# Fitting a minibinder to the helix and strand of a UPF0102 protein

The target is the bacterial UPF0102 protein KDL29_10530, or possibly one domain of it: MGSKDFGGLGEELAARLMESQGMEILERNLHIGKLGELDIVALDGETLVFCEVKCKHSNQELGGFHAINFGKQQQVKRLAGAFLVGFEGEFRYCRFDAVEVVVDIEGKAEPVVNQLKDAWR

The starting design is a 70-residue minibinder: MLEVKFFKVLSNGKVIGVMVAFDEDDPLIVFRFREDGKAELEKFTNEPIEEVSQEEALRLVREAKERARR

Modelled complex:
Amino acid sequence: MGSKDFGGLGEELAARLMESQGMEILERNLHIGKLGELDIVALDGETLVFCEVKCKHSNQELGGFHAINFGKQQQVKRLAGAFLVGFEGEFRYCRFDAVEVVVDIEGKAEPVVNQLKDAWR
Amino acid sequence: MLEVKFFKVLSNGKVIGVMVAFDEDDPLIVFRFREDGKAELEKFTNEPIEEVSQEEALRLVREAKERARR
């Protein structure tokens, strides 16, 4: 499975989870010039949620949400700031979430979607 | 959860940019206006700042873009 299809599956599953929790998906794969991309932007009541999605196979050893290092966290904050100066909707708070999608390497089990709300500040 | 605050950045009484802060203790994210209407990201500024509403920050950015088209 190509990396494009693999990442797209992960992001789709993350979006479905967030919707099942009552969030409104506002943006997916939002490119902000040369600065980078926001994976998912959602509204959870009065909270704007910036969610980063990581997809991996079940045979990969990862520290879960430790894969979003401090540098990436700061990049996402800059991207969120850029989004916010153009955002016309109402909100009170912001939150940074992380979602890990684990796809079974053998294809026998359904993917596992793990979420950490308010994962960094 | 984080509260978000918006600021205008001033130089000699002129608005030269806007700023977004996610936490009072976090590094400031500054969008400085260029002649072409694009914003530059800066981590720090020593210029005076004044808190503004989200709507005013939007207006300032739009106005800077319109001025740059001249």
């Amino acid at each position: 499975m190509g990396s494009k299809d693999f990442g797209g599956l992960g992001e789709e599953l993350a979006a479905r989870l967030m919707e099942s929790q009552g969030m409104e998906i506002l943006e997916r794969n939002l490119h902000i010039g040369k600065l980078g991309e926001l994976d998912i932007v959602a509204l959870d009541g009065e909270t704007l949620v910036f969610c980063e999605v990581k997809c991996k196979h079940s045979n990969q050893e990862l520290g879960g949400f430790h894969a979003i290092n401090f540098g990436k966290q700061q990049q996402v904050k800059r991207l969120a700031g850029a989004f916010l100066v153009g955002f016309e909707g109402e909100f009170r708070y912001c939150r940074f979430d992380a979602v890990e999608v684990v796809v079974d390497i053998e294809g026998k089990a359904e993917p596992v979607v793990n979420q950490l709300k308010d994962a960094w500040r | 959860m984080l509260e978000v605050k918006f600021f205008k950045v001033l130089s000699n009484g002129k608005v030269i940019g806007v700023m977004v802060a996610f936490d009072e203790d976090d590094p400031l994210i500054v969008f400085r206006f260029r002649e072409d209407g694009k914003a530059e990201l800066e981590k720090f500024t020593n210029e005076p700042i004044e808190e503004v509403s989200q709507e005013e920050a939007l207006r300032l950015v739009r106005e800077a873009k319109e001025r740059a088209r001249r």

The site includes a target helix running from Gln74 to Gly86, the loop after it, and a strand from Tyr93 to Phe96. The binder lays its sheet against the target helix, its N-terminus along the strand, and its own helix beside the loop.

All structures and binding outcomes here come from computer prediction, not from measurement. Each candidate is compared with the incumbent, the best design up to that point.

## The N-terminus and the target's loop

What happens when the binder changes leucine 2 to valine and glutamine 54 to glutamate? The pair is expected to hurt. Val2 keeps the backbone hydrogen bond to the target's Cys94 but no longer reaches Phe96 or Arg121. In the binder's helix, Glu54 loses the hydrogen bonds to the backbone of target Phe87 and Gly89, plausibly because glutamate has no side-chain donor. Either loss could be responsible.

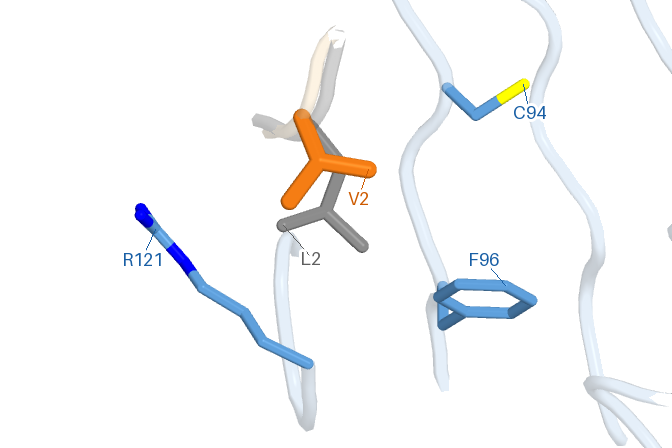
Binder leucine 2 to valine near target Cys94, Phe96 and Arg121, with the old side chain gray, the new one orange and the target blue. The close-ups each come from a single predicted structure, whose polar contacts are dashed; the text goes by what most predictions agree on, which may be fewer bonds.

How about leucine 41 to methionine with glutamine 54 to arginine? Binding is expected to stay about level. In the binder's fourth strand, Met41 touches target Leu35 and Arg78 as leucine did. Arginine, a hydrogen-bond donor like glutamine, preserves the bonds to the target's loop.

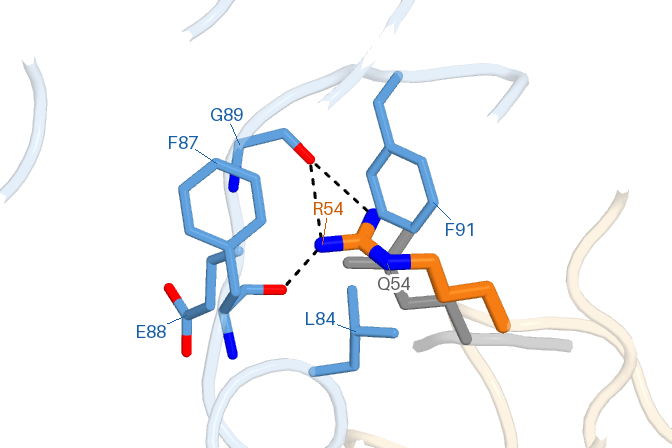
Binder glutamine 54 to arginine, with target Phe87, Gly89 and Phe91.

What of leucine 2 to phenylalanine, together with leucine 41, leucine 58 and arginine 62 each to methionine? This set is expected to hurt. Phe2 keeps target Phe96 but loses Arg121. Met58 touches more of the target's loop, but Met62 cannot form arginine's salt bridge to Glu88, and the binder's Gln54 lets go of Gly89. The blame cannot be pinned on one change.

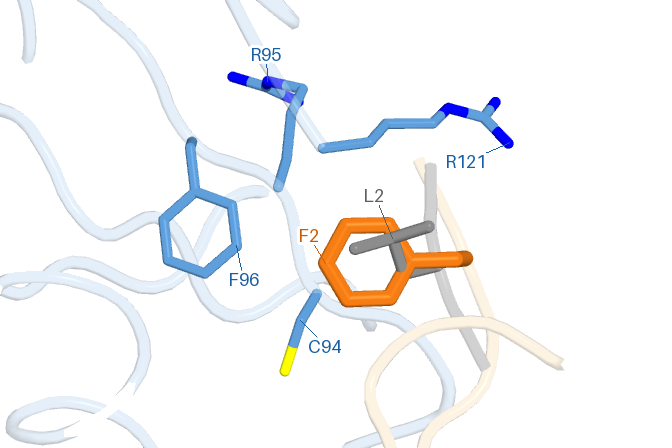
Binder leucine 2 to phenylalanine, with target Cys94, Phe96 and Arg121.

Does changing glutamate 3 to valine matter? Little difference is expected. Both side chains rest against the target's Tyr93, which suggests that this contact needs no charge.

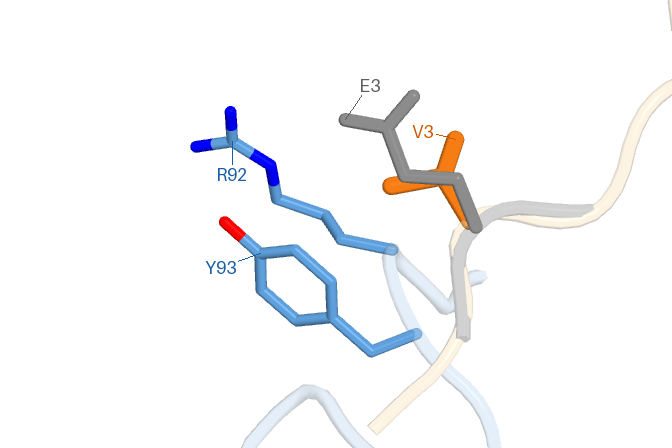
Binder glutamate 3 to valine, with target Arg92 and Tyr93.

And leucine 2 to serine with glutamine 54 to asparagine? Together they are expected to hurt. Ser2 retains only the backbone bond to target Cys94, while Asn54, shorter than glutamine, merely grazes Gly89 and Phe91. Both positions seem to need reach, although binder Asp26 also loses its salt bridge to target Lys77.

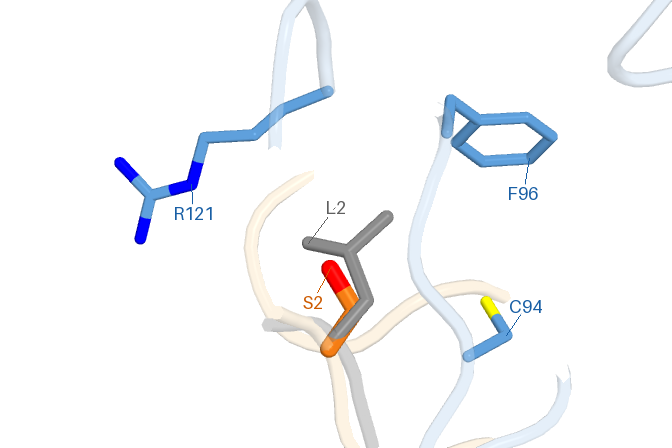
Binder leucine 2 to serine, with target Cys94, Phe96 and Arg121.

What follows from leucine 2 to glutamine, valine 4 to proline, leucine 41 to valine and glutamine 54 to arginine? The expected effect is roughly neutral. Pro4 and Val41 keep their predecessors' contacts, and Arg54 again bonds to the target's loop. Gln2 gives up target Phe96 but, unlike the earlier substitutes, still reaches Arg121, hinting that this contact matters.

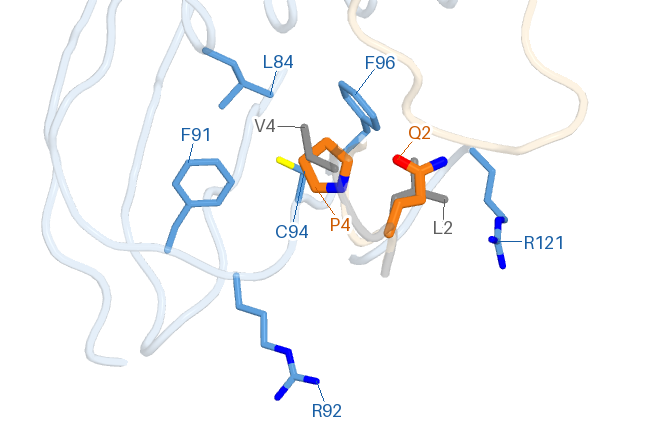
Binder leucine 2 to glutamine and valine 4 to proline, with target Leu84, Phe91, Cys94, Phe96 and Arg121.

## The face against the target's helix

What does alanine 39 to leucine do in the binder's fourth strand? It is expected to help, and this candidate becomes the incumbent. Alanine had no lasting target contact, and leucine only brushes the target's Val85. However, binder Phe6 and Val18 now settle against Val85 too, so the benefit may be indirect, through a snugger hydrophobic patch.

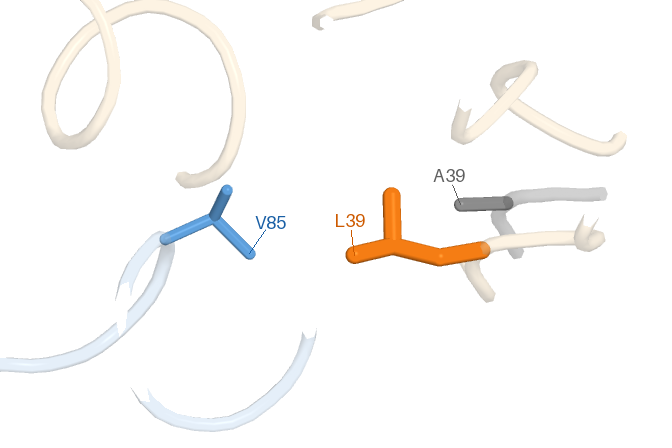
Binder alanine 39 to leucine, with target Val85.

How do phenylalanine 22 to leucine and isoleucine 29 to leucine fare? They are expected to hurt. From the binder's second strand, Phe22 bridges the target's helix (Lys77, Ala80, Gly81, Leu84) and strand (Cys94, Phe96). Leu22 only skims Cys94 and Arg121, while Leu29, in the third strand, moves from Lys77 toward Gly81 and Ala82. The vacated pocket is the likelier cause, though the pairing leaves that unproven.

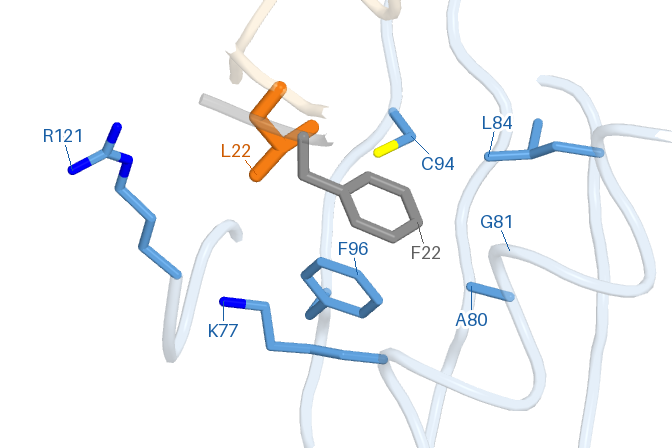
Binder phenylalanine 22 to leucine, with target Lys77, Leu84, Cys94 and Phe96.

What about valine 20 to glutamine with leucine 58 to serine? Here the changes are expected to hurt. Gln20 brings a polar group to the target's Gly81 and Leu84, where burying it may be costly. Ser58 gains a backbone hydrogen bond with target Val85 but loses leucine's contact with Glu88.

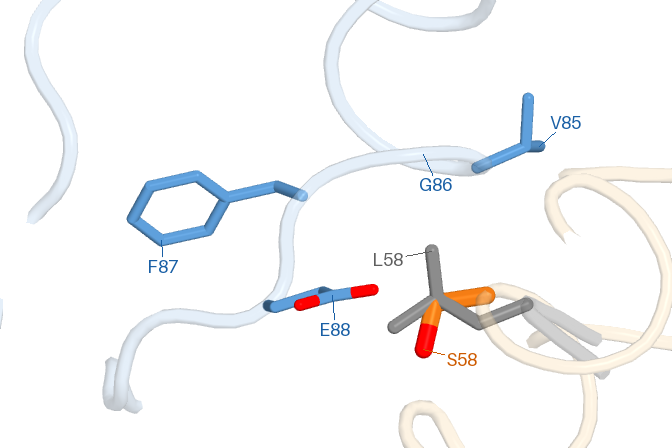
Binder leucine 58 to serine, with target Val85, Gly86 and Glu88.

What if the only change is phenylalanine 22 to tyrosine? It is expected to hurt. Tyr22 touches target Cys94 and Arg121 but leaves the helix and Phe96, and binder Leu2 loses Phe96 too. In this setting, the added hydroxyl apparently keeps the ring from seating.

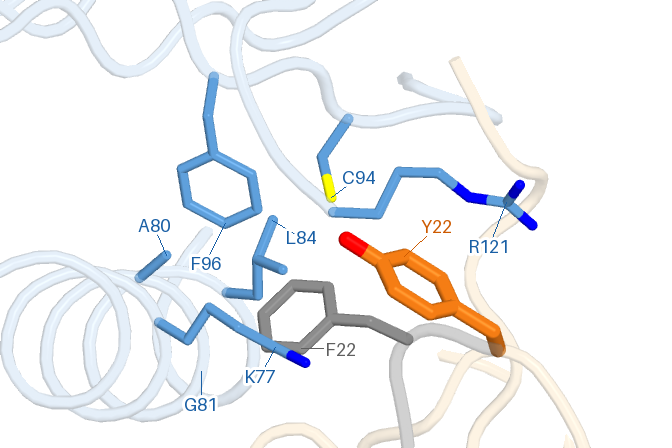
Binder phenylalanine 22 to tyrosine, with target Lys77, Gly81, Cys94, Phe96 and Arg121.

## The rim of the interface

Do valine 30 to isoleucine and leucine 41 to proline shift anything? Predicted binding hardly moves. Position 30, in the binder's third strand, makes no lasting target contact either way. Pro41 keeps the target's Leu35 and drops Arg78, a contact that appears dispensable here.

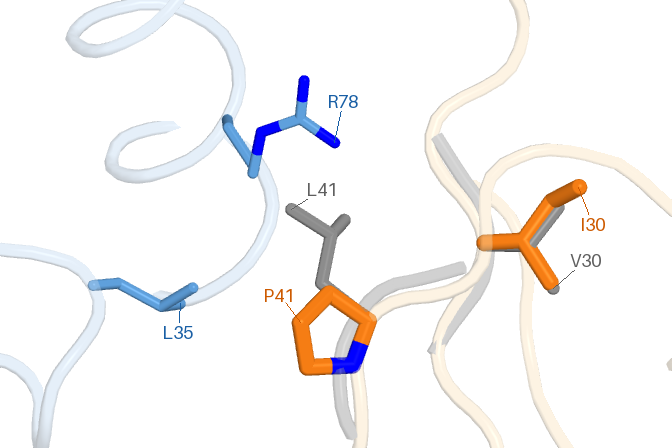
Binder leucine 41 to proline and valine 30 to isoleucine, with target Leu35 and Arg78.

How does aspartate 26 to serine play out? It is expected to make little difference. This binder loop residue trades a salt bridge with target Lys77 for a glancing touch. Ion pairs at an edge often contribute little, since water competes for both charges.

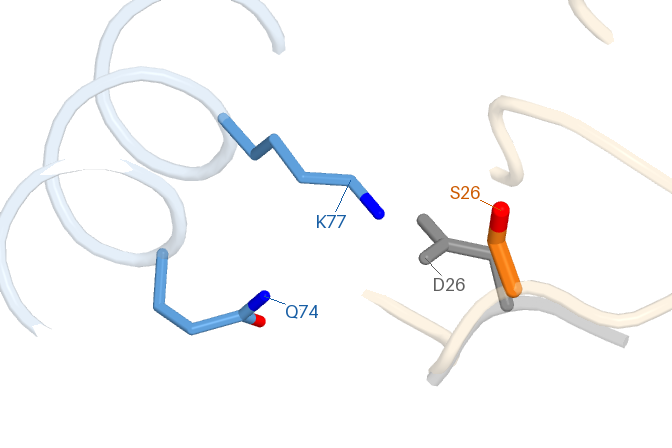
Binder aspartate 26 to serine, with target Gln74 and Lys77.

And leucine 58 to tyrosine, in the binder's helix? Again the prediction is about even. The ring lies against target Gly86 and Glu88, as leucine did. Binder Arg62 loses its salt bridge to Glu88 without an evident net cost.

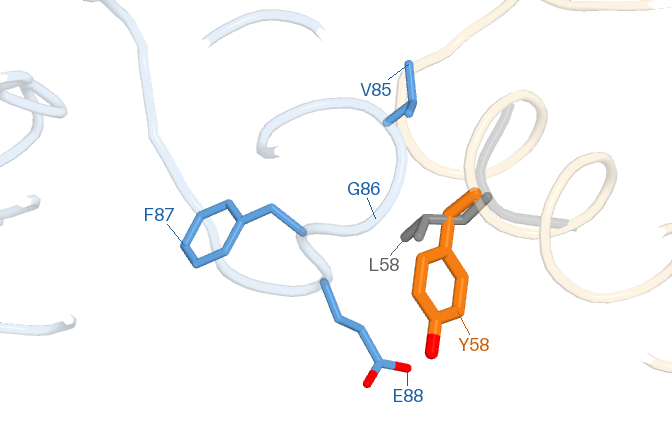
Binder leucine 58 to tyrosine, with target Gly86 and Glu88.

What comes of glutamate 24 to aspartate with isoleucine 29 to glutamate? The pair is expected to help and is carried forward. Glu29 gives up isoleucine's contact with target Lys77 but adds a salt bridge to Arg78. Binder loop position 24 has no lasting target contact before or after. The new ion pair is a plausible explanation, though neither change is tested alone.

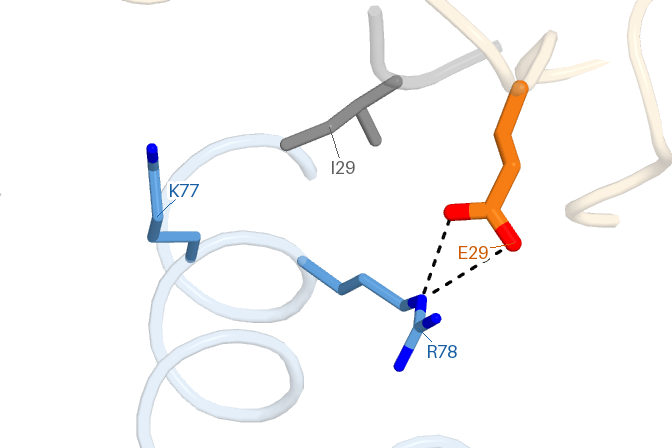
Binder isoleucine 29 to glutamate, with target Lys77 and Arg78.

## The pocket and its surroundings

What happens with methionine 19 to valine, phenylalanine 22 to tyrosine, aspartate 26 to serine and glutamate 29 back to isoleucine? The combination is expected to help, making it the new incumbent. This time Tyr22 stays in the pocket, against target Leu84, Cys94 and Phe96, and hydrogen-bonds to the backbone of Lys77 and Gly81. Binder Ser26 and Asp24 both engage Lys77, Ile29 keeps touching Arg78 without the salt bridge, and position 19 stays off the target.

Since tyrosine alone was predicted to hurt, its fit seems to depend on its neighbors, and the credit belongs to the set.

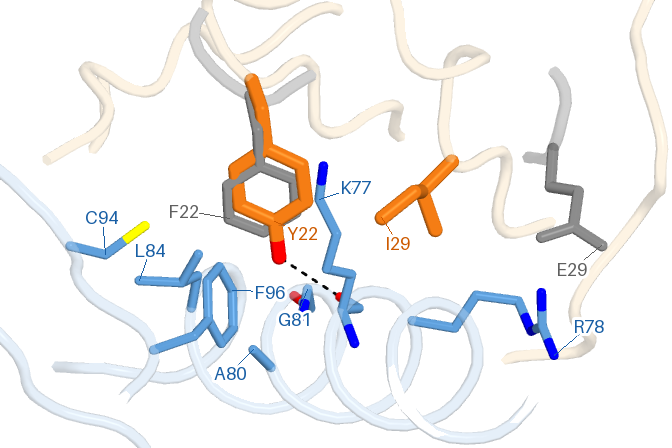
Binder phenylalanine 22 to tyrosine and glutamate 29 to isoleucine, with target Lys77, Arg78, Gly81, Leu84 and Phe96.

How do valine 4 to methionine and phenylalanine 31 to serine compare? They are expected to hurt badly. Met4 adds contacts with target Tyr93 and Cys94, but Ser31, in the binder's third strand, abandons Gly81 and Ala82. Binder Phe6 also slips off Leu84 and Val85. Small helix residues leave room for a broad ring, so losing Phe31 may be the main cost, although the bulkier Met4 could contribute.

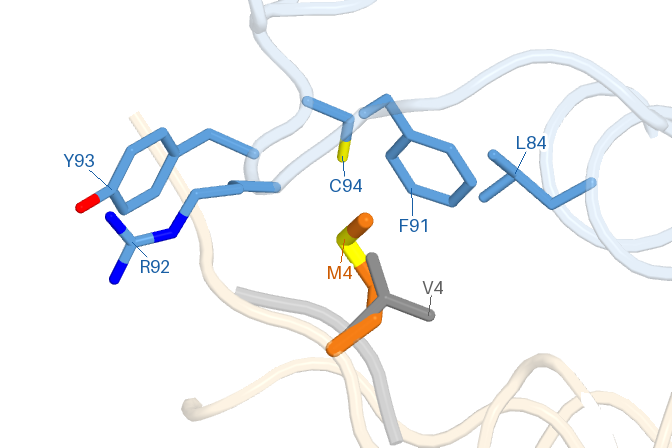
Binder valine 4 to methionine, with target Leu84, Phe91, Tyr93 and Cys94.

What of aspartate 24 to serine, leucine 41 to phenylalanine, glutamine 54 to lysine and valine 61 to alanine? They are expected to leave binding much as it is. Ser24 holds target Lys77 by a hydrogen bond instead of a salt bridge, Phe41 keeps Arg78, and Lys54 still bonds to the backbone of Phe87. Ala61 nearly loses target Val85, but binder Leu39 moves closer to it, perhaps compensating.

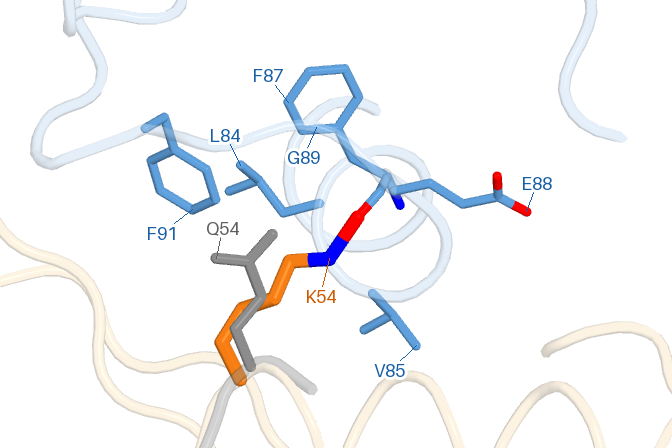
Binder glutamine 54 to lysine, with target Phe87, Gly89 and Phe91.

What does tyrosine 22 to aspartate do? It is expected to hurt severely. Asp22 makes no lasting target contact, forfeiting both the ring's packing and the hydroxyl's bonds. Binder contacts with target Val85 and Lys77 fall away elsewhere too. A short, charged side chain appears ill suited to this largely hydrophobic pocket.

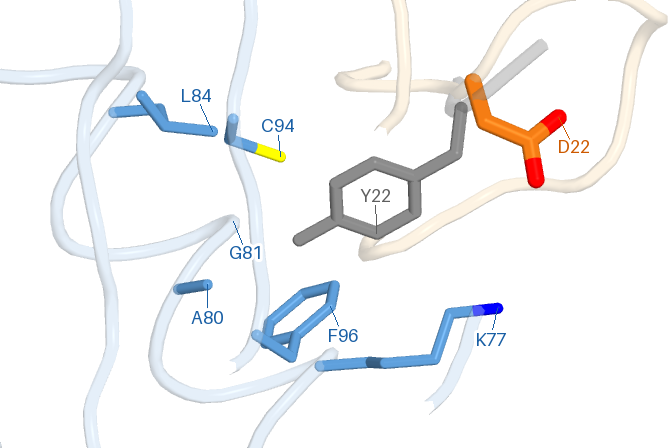
Binder tyrosine 22 to aspartate, with target Lys77, Gly81, Leu84, Cys94 and Phe96.

## What this target wants

The best design overall is the last incumbent: MLEVKFFKVLSNGKVIGVVVAYDDDSPLIVFRFREDGKLELEKFTNEPIEEVSQEEALRLVREAKERARR

It differs from the start at Val19, Tyr22, Asp24, Ser26 and Leu39. It is predicted to bind far better, and its modelled interface is confident.

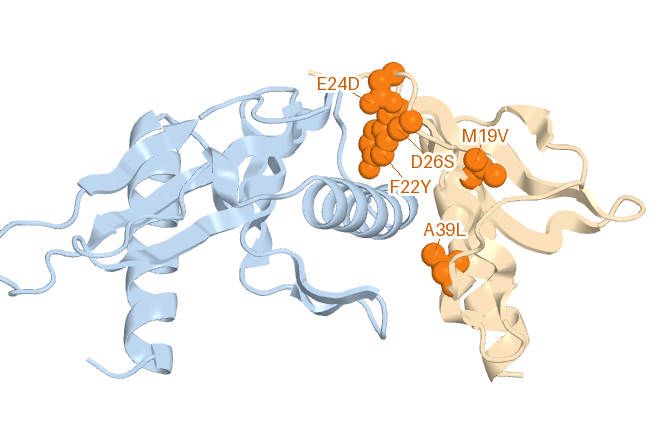
The final complex, with the target pale blue, the binder pale orange and the side chains that differ from the start as orange spheres.

The predictions favor an aromatic ring at binder position 22, between the target's helix and strand. Phenylalanine fits, while tyrosine is favored only alongside the other changes. They also favor a hydrophobic face over target Gly81 to Val85, built from binder Val4, Phe6, Val18, Val20 and Phe31, with Leu39 at its edge.

At the margins, they favor a side chain at binder position 2 that reaches target Arg121, a long hydrogen-bond donor at 54 for the target's loop, and polar partners at 24 and 26 for Lys77. Binder positions 3 and 41 look tolerant, and no single salt bridge appears essential.

Above all, the predictions argue against a small, charged residue at binder position 22. With less certainty, because these changes came in company, they disfavor shrinking positions 2, 31 or 58, putting a polar group at 20, and using a short or acidic side chain at 54.